Q: A tyrosine sits on a loop of the target, next to a helix bearing two aspartates. That site belongs to a STAS/SEC14 domain-containing protein from an unclassified Winogradskyella, and the binder is a 66-residue minibinder.

Target sequence: MTDSLHLYFCDITIFKNYFIVVMKEGTDITVGHSDVLFDISKTYFGGKQFVYISNRINSYSVNPNVYKKINEIENLAGFAVVSYGFKTSGNVKIEQLYFDKPIEVFDNINDAKEWAKSVVKNLT

Starting binder sequence: SLEERYMRKKAGLERLVAAATREVARLRKAGSKKLRAASQRLEDLRIALSRTIIALISTPRELAAQ

Here is the predicted structure of the unmutated complex.
């Protein structure tokens, strides 16, 4: 069974080994928002390995310090970006990584979900 | 109880968010120079409320472990 959270700045769907985050249109994401996401990861995964899936349906901005904070999550196994013709998908290229965990870009959510399951499976 | 404390905090934050929302609307209509600071306070309150909501999701699990 999945769970869903509807916060003022995002909607989150939580699965066994990953969650999918959809930021609301026009949001400026800062460290305070990343603290909320950290709380969610701790609540639902505890110390278990999980993947963060960023489903970029909407346009929003992210302060680079947020990626640094997300990287501090020890049980974050990977970061997936789903881009739908987003011109900013290049911002997650390997040479631009803020953290030393796997990161991949997809053009559909189903491929991201399968990647997330694979990443977690390879760590067990 | 821990759950009761978080419920009281949530209720208080809901009231503060409602008041801050009304204040931002008032300042926007007035074209006030104070709008930016009021908007930041509203944002800070919304973050605090979100964290309290998440803490309440985990509280039944903590009670069961005690």
């Amino acid at each position: 069974m999945t769970d869903s959270l509807h916060l003022y700045f995002c909607d989150i769907t939580i699965f066994k080994n990953y969650f999918i985050v959809v930021m609301k249109e026009g949001t400026d994401i800062t460290v305070g928002h990343s603290d909320v996401l950290f709380d969610i990861s701790k609540t639902y995964f505890g110390g278990k390995q999980f993947v963060y899936i960023s489903n970029r349906i909407n346009s929003y901005s992210v302060n680079p310090n947020v990626y640094k904070k997300i990287n501090e999550i020890e049980n974050l196994a990977g970061f997936a970006v789903v881009s739908y013709g987003f011109k900013t998908s290049g911002n997650v290229k390997i040479e631009q990584l803020y953290f030393d965990k796997p990161i991949e870009v997809f053009d559909n959510i189903n491929d991201a979900k399968e990647w997330a399951k694979s990443v977690v499976k390879n760590l067990t | 109880s821990l759950e009761e404390r978080y419920m009281r905090k949530k209720a208080g934050l809901e009231r503060l968010v409602a008041a801050a929302t009304r204040e931002v609307a008032r300042l926007r209509k007035a074209g006030s120079k104070k709008l930016r600071a009021a908007s930041q306070r509203l944002e800070d309150l919304r973050i605090a409320l979100s964290r309290t909501i998440i803490a309440l999701i985990s509280t039944p699990r903590e009670l069961a472990a005690q």

How do the two meet?

A: Every structure and outcome here is a computed prediction, with no assay behind it. The binder's second helix lies across the site. Its E43, R46 and I47 gather around the target's loop tyrosine, Y8, while its S50, R51, I54 and S58 follow the target helix from D35 to T43. Each mutant is compared with the parent sequence, meaning the best design up to that point.

Q: Would I47Y likely compromise the binder's hold on the target?

A: Yes, the predicted hold is far weaker. The binder's I47 nestles against the target's Y8, G32 and V36, whereas the tyrosine mutant has no reliable docked position. Glycine leaves a small hollow on a helix surface, and a phenol ring may be too large for it.

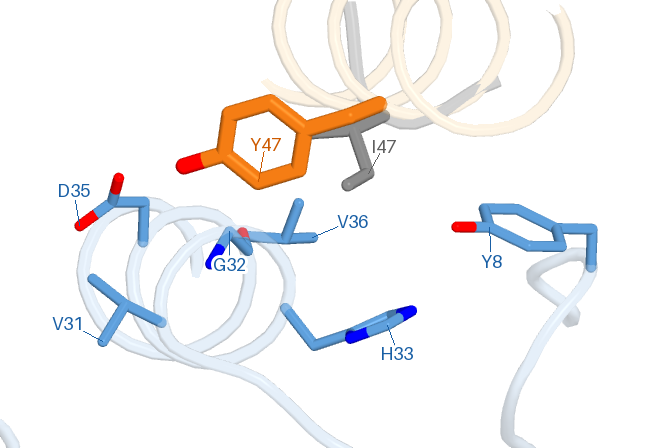
I47Y overlaid on the parent's pose near target Y8, G32 and V36, with the old side chain gray, the new one orange and target residues blue. Each close-up shows one of several predicted models, with close polar atoms joined by dashes; the discussion ignores those that don't recur across predictions.

Q: Suppose E43Q and I47M were both present. Would this be a poorer binder?

A: Yes, a much poorer one in the prediction, with no dependable placement. In the parent, E43 hydrogen-bonds to the target's Y8 and I47 packs beside it. Glutamine is a weaker acceptor than glutamate, and methionine is longer and floppier than isoleucine. Either mutation could be responsible.

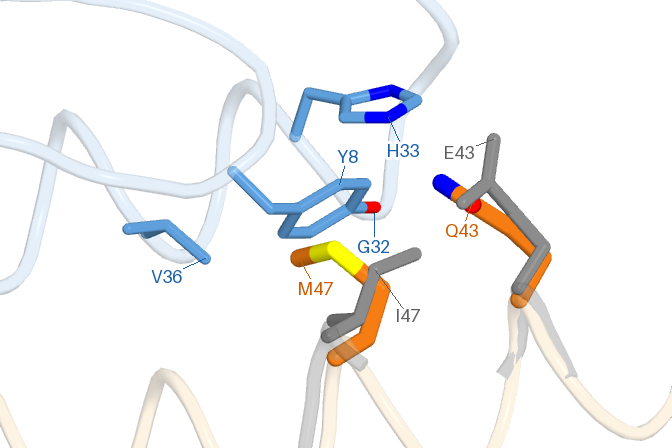
E43Q and I47M overlaid on the parent's pose, with target Y8, G32, H33 and V36.

Q: Does R46Y with R61K disrupt the binder's association with the target?

A: Yes, the modelled association is weaker. Tyrosine at binder position 46 rests on the target's Y8 as arginine does, and lysine at 61 only grazes the target's T43 and Y44, again like arginine. These unchanged contacts don't explain the decline.

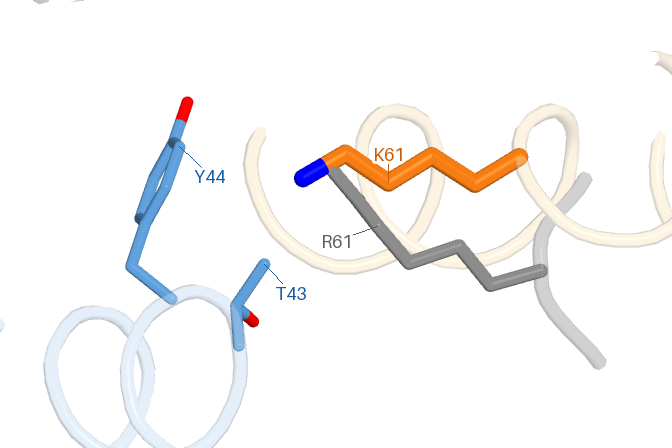
R61K beside target T43 and Y44.

Q: Is I54F a gain or a loss for binding?

A: A large predicted loss. The binder's I54 packs against the target's D39 and I40, midway along the site, and with phenylalanine the complex can't be placed with confidence. The ring presumably needs more room than the two helices leave between them.

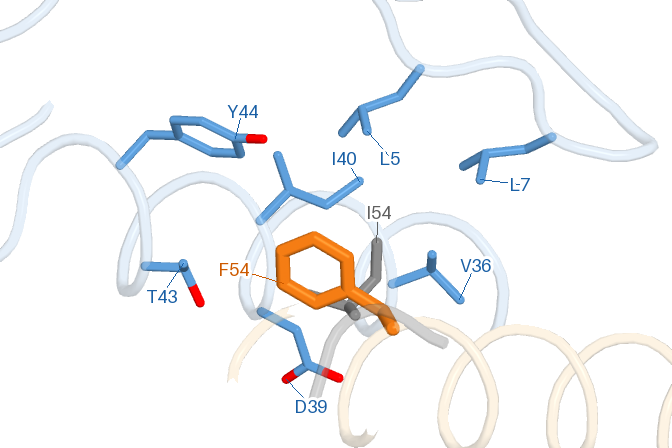
I54F among target residues including V36, D39, I40 and T43.

Q: Does I54L make the binder stickier?

A: No, it is predicted to be far less sticky, and no convincing arrangement preserves the packing on the target's D39 and I40. Leucine matches isoleucine in size but branches one carbon farther from the backbone, which suggests that shape matters here as well as bulk.

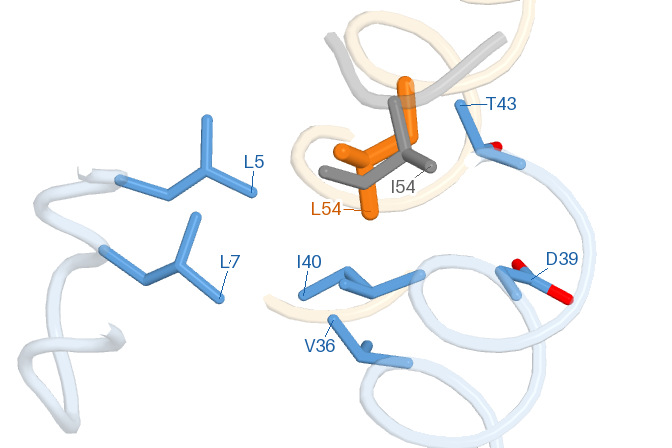
I54L near target V36, D39 and I40.

Q: Would R46I together with I54L compromise the hold?

A: Yes, the computed hold weakens greatly and the docking becomes uncertain. R46I replaces the long side chain lying on the target's Y8 with a short, branched one. But I54L does comparable damage alone, so this mutant says little about binder position 46.

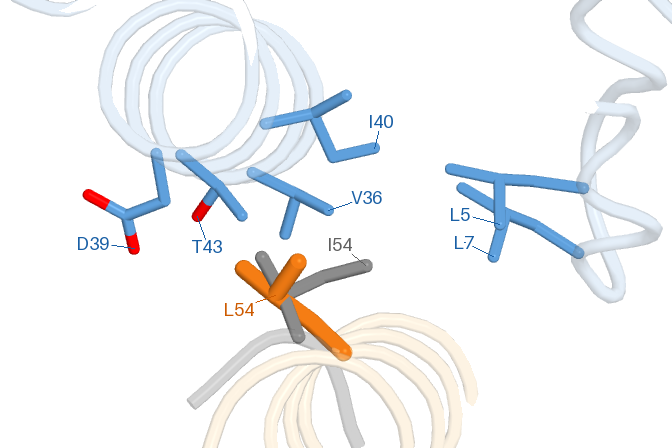
I54L in the double mutant, near target V36, D39 and I40.

Q: Suppose the binder carried R51T and I54N. Would it be poorer?

A: Yes, far poorer by prediction, without a trustworthy bound structure. The parent's R51 forms salt bridges with the target's D35 and D39, which short, neutral threonine cannot do. Asparagine meanwhile puts a polar amide where I54 meets the target's hydrophobic I40. The two effects can't be separated here.

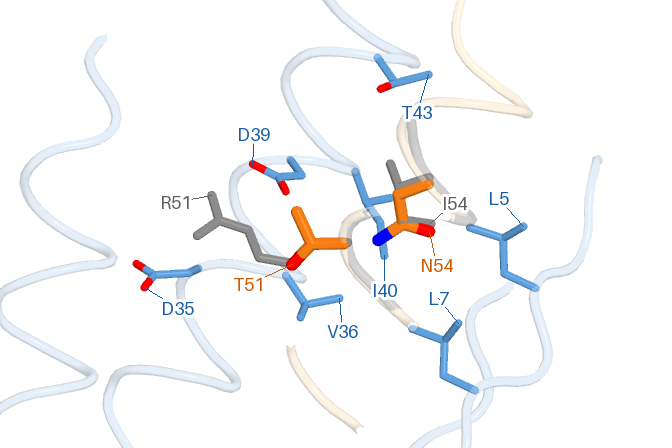
R51T and I54N overlaid on the parent's pose, near target D35, D39 and I40.

Q: Does R46M with I47W disrupt association?

A: Yes, severely in the model, leaving no well-defined complex. Both binder positions normally touch the target's Y8. Given the result with tyrosine at 47, the still larger tryptophan plausibly crowds the target's G32 and V36, though the methionine may contribute.

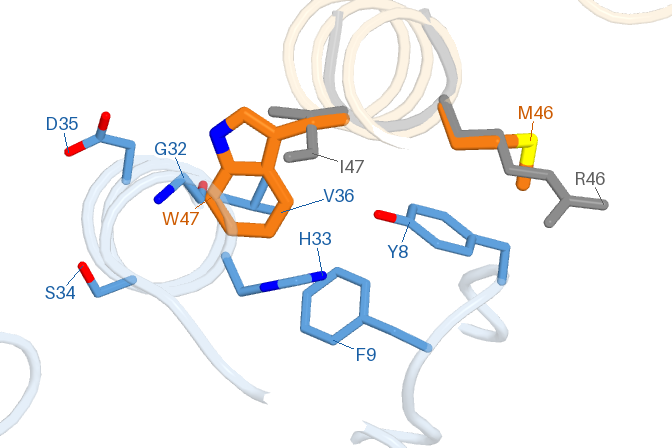
R46M and I47W overlaid on the parent's pose, near target Y8, G32 and V36.

Q: Is R51S by itself a gain or a loss?

A: Seemingly a heavy loss, as the prediction no longer settles on a bound position. The target's D35 and D39 lie one helical turn apart, so a single arginine can pair with both while its stem packs on D35. Serine has neither the reach nor the charge, which points to that pairing as an anchor.

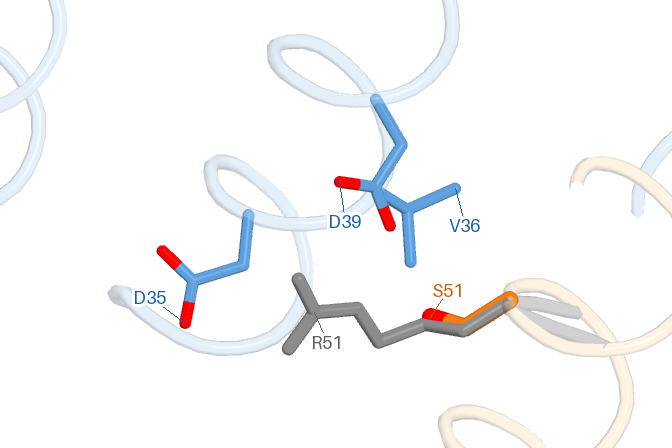
R51S opposite target D35, V36 and D39.

Q: Does R46A make the binder stickier?

A: No, much less sticky, as computed. Alanine still touches the target's Y8, but the interface shifts. The binder's E43 loses its hydrogen bond to Y8, I47 leaves that ring, and R51 loses its salt bridge to the target's D35. New contacts form, from binder L42 to Y8, I57 to target L5, and a hydrogen bond from S58 to target T43, but evidently don't compensate. A longer side chain at 46 may help keep the helix aligned.

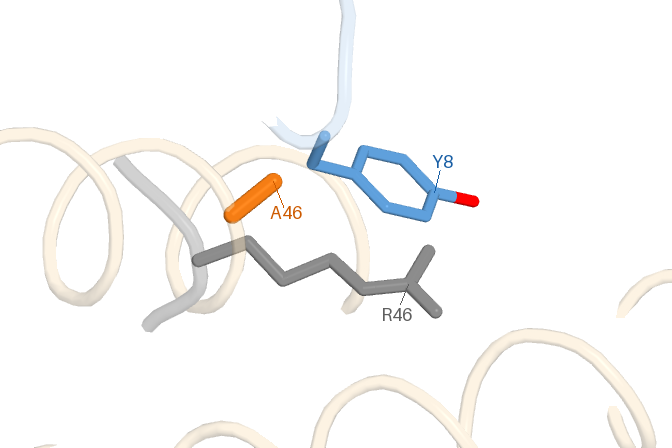
R46A next to target Y8.

Q: Would R15G with L63K compromise the hold?

A: Unlikely; the hold is predicted to tighten. Position 15 is in the binder's first helix and 63 near the end of its second, and neither steadily touches the target before or after. The binder's I57, however, gains packing on the target's L5 and T43. The effect appears indirect and can't be assigned to either mutation. Both are carried forward in the new parent sequence.

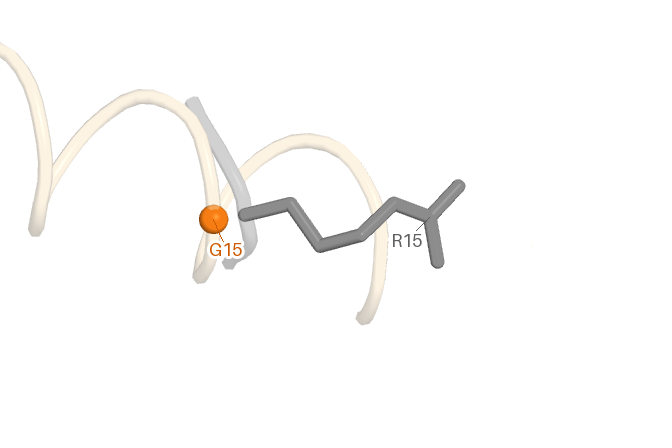
R15G, with no target residue close enough to be drawn.

Q: Suppose I54V were added to that parent. Would it become a poorer binder?

A: No, it is expected to be about as good. Valine keeps the packing on the target's D39 and I40. Like isoleucine, and unlike leucine or phenylalanine, it branches at the beta carbon, so that compact shape may be what fits. The parent keeps I54.

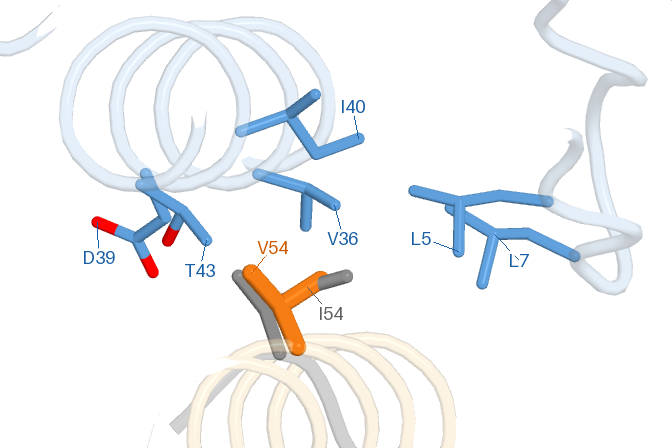
I54V near target V36, D39 and I40.

Q: Does P60R disrupt association?

A: No, the predicted association is promoted. Neither residue at binder position 60 makes lasting contact with the target, but the neighboring R61 now packs on the target's Y44, while I57 lets go of the target's L5 and T43. Proline lacks the backbone NH that a helix needs, so replacing it may let this end of the helix sit better. P60R joins the parent sequence.

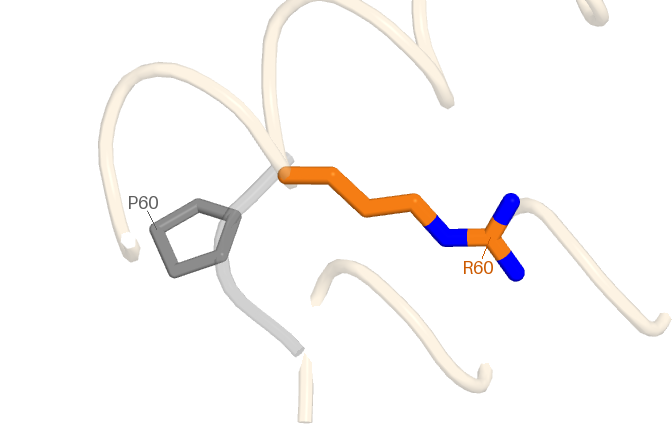
P60R, with no target residue near enough to appear.

Q: Is K33P with S58G a gain or a loss?

A: Seemingly neither; the prediction is a wash. Position 33 lies in the binder's loop, with no steady target contact as lysine or proline. Glycine at 58 gives up most of serine's packing on the target's T43, suggesting that this contact matters little, unless the proline offsets its loss. Neither mutation is kept.

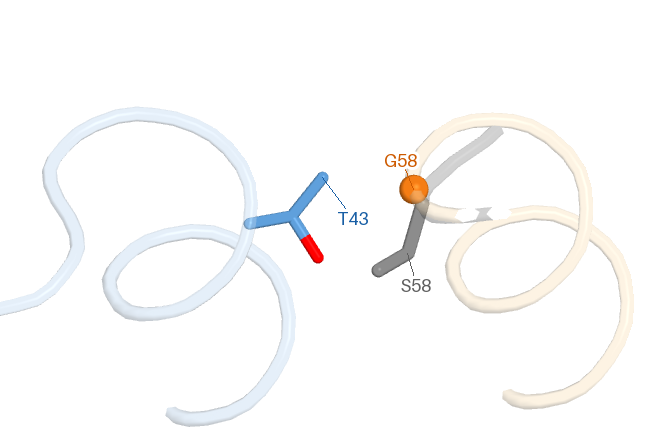
S58G beside target T43.

Q: Does S50D with S58Q make the binder stickier?

A: No, it is modelled as less sticky, despite added contacts. Aspartate at 50 touches the target's L7 as well as V36, and glutamine at 58 adds a hydrogen bond to the target's T43, but the binder's I47 comes off Y8. Burying a charge among hydrophobic side chains is a plausible cost, though neither mutation is seen alone.

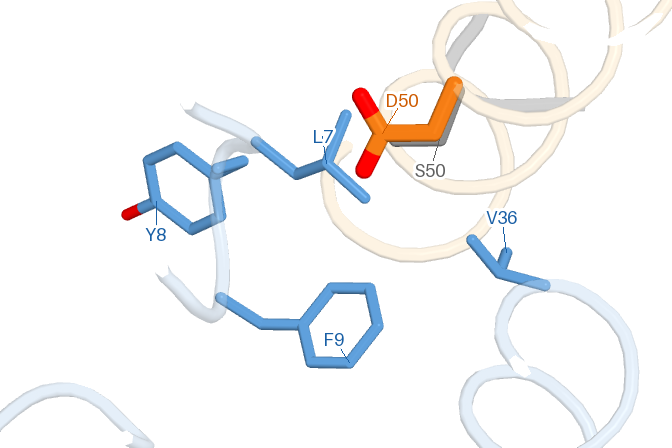
S50D near target L7, Y8, F9 and V36.

Q: Would R61K alone compromise the hold?

A: Unlikely; the predicted hold stays about the same. In the current parent, R61 packs on the target's Y44 and hydrogen-bonds to the backbone of T43. Lysine keeps the packing without the bond, so the bond seems dispensable. This also casts suspicion on R46Y in the earlier pairing, although that parent was different. R61 stays.

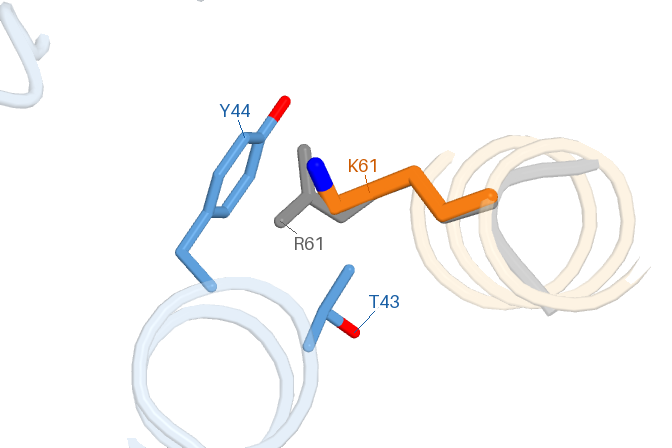
R61K alongside target T43 and Y44.

Q: Suppose R46Q were present. Would the binder be poorer?

A: No, about as good as before, by prediction. Glutamine lies on the target's Y8 as arginine does. Set beside the alanine result on the starting sequence, this suggests that a fairly long, flexible side chain matters more than positive charge. The parent retains R46.

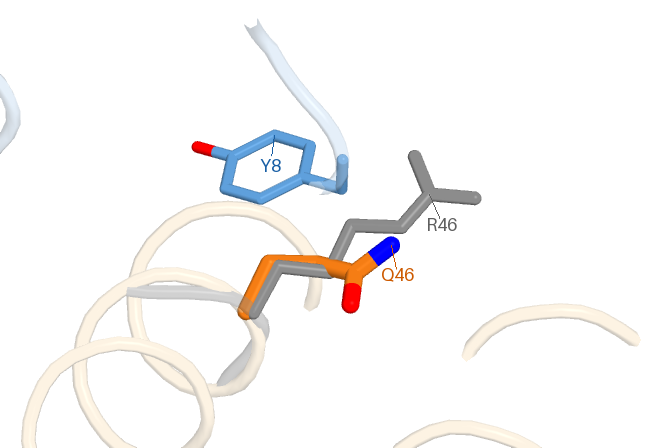
R46Q against target Y8.

Q: Does E43Y with S50I disrupt association?

A: Yes, the computed association weakens. The parent's E43 hydrogen-bonds to the target's Y8 and H33, whereas tyrosine leaves Y8, bonding to the target's T30 and packing on T30 and H33. Isoleucine at 50 reaches beyond the target's V36 to L7, Y8 and F9. The binder's R51 gains contact with V36, and its I57 with L5 and T43, but its I47 loses Y8, G32 and H33. The larger residues may together lever I47 out of its seat, and neither is kept.

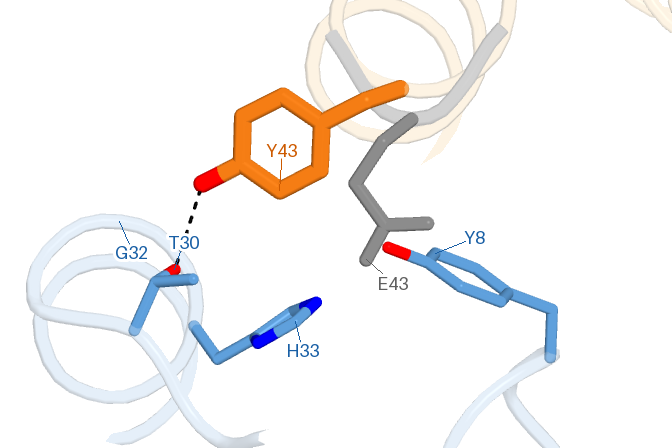
E43Y with target Y8, T30, G32 and H33.

Q: Which design comes out best overall?

A: The one carrying R15G, P60R and L63K. It is predicted to bind far better than the start, with a confidently modelled interface, although none of those positions steadily touches the target.

Final binder sequence: SLEERYMRKKAGLEGLVAAATREVARLRKAGSKKLRAASQRLEDLRIALSRTIIALISTRREKAAQ

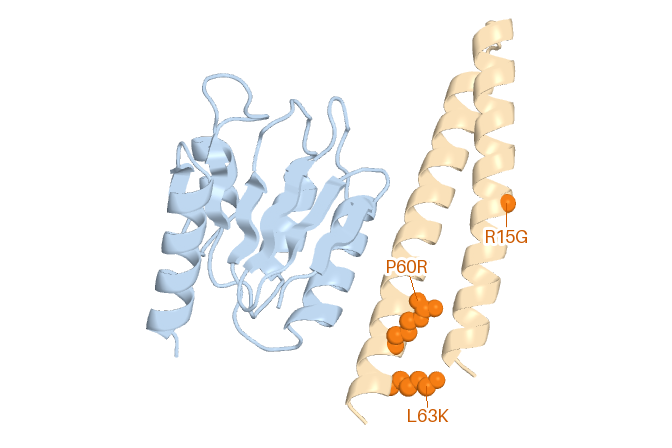
The whole final complex, with the target pale blue, the binder pale orange and the side chains that differ from the start as orange spheres.

Q: What does this target want from a binder?

A: The predictions favor a helix with isoleucine at 47, seated against the target's Y8, G32, H33 and V36, arginine at 51 spanning the target's D35 and D39, and a beta-branched isoleucine or valine at 54 on D39 and I40. Around the target's Y8, they favor arginine or glutamine at binder position 46. They also support keeping the hydrogen-bonding glutamate at 43 and the small serine at 50, though those two are only ever changed alongside other mutations.

The far end is more forgiving. Arginine or lysine at binder position 61 can lie on the target's Y44, and arginine is preferred to proline at 60. The predictions argue against aromatic rings at 47 or 54, leucine at 54, and cutting 46 or 51 down to a small side chain. Extra contacts elsewhere bring no predicted benefit when I47 loses its place on the target's Y8.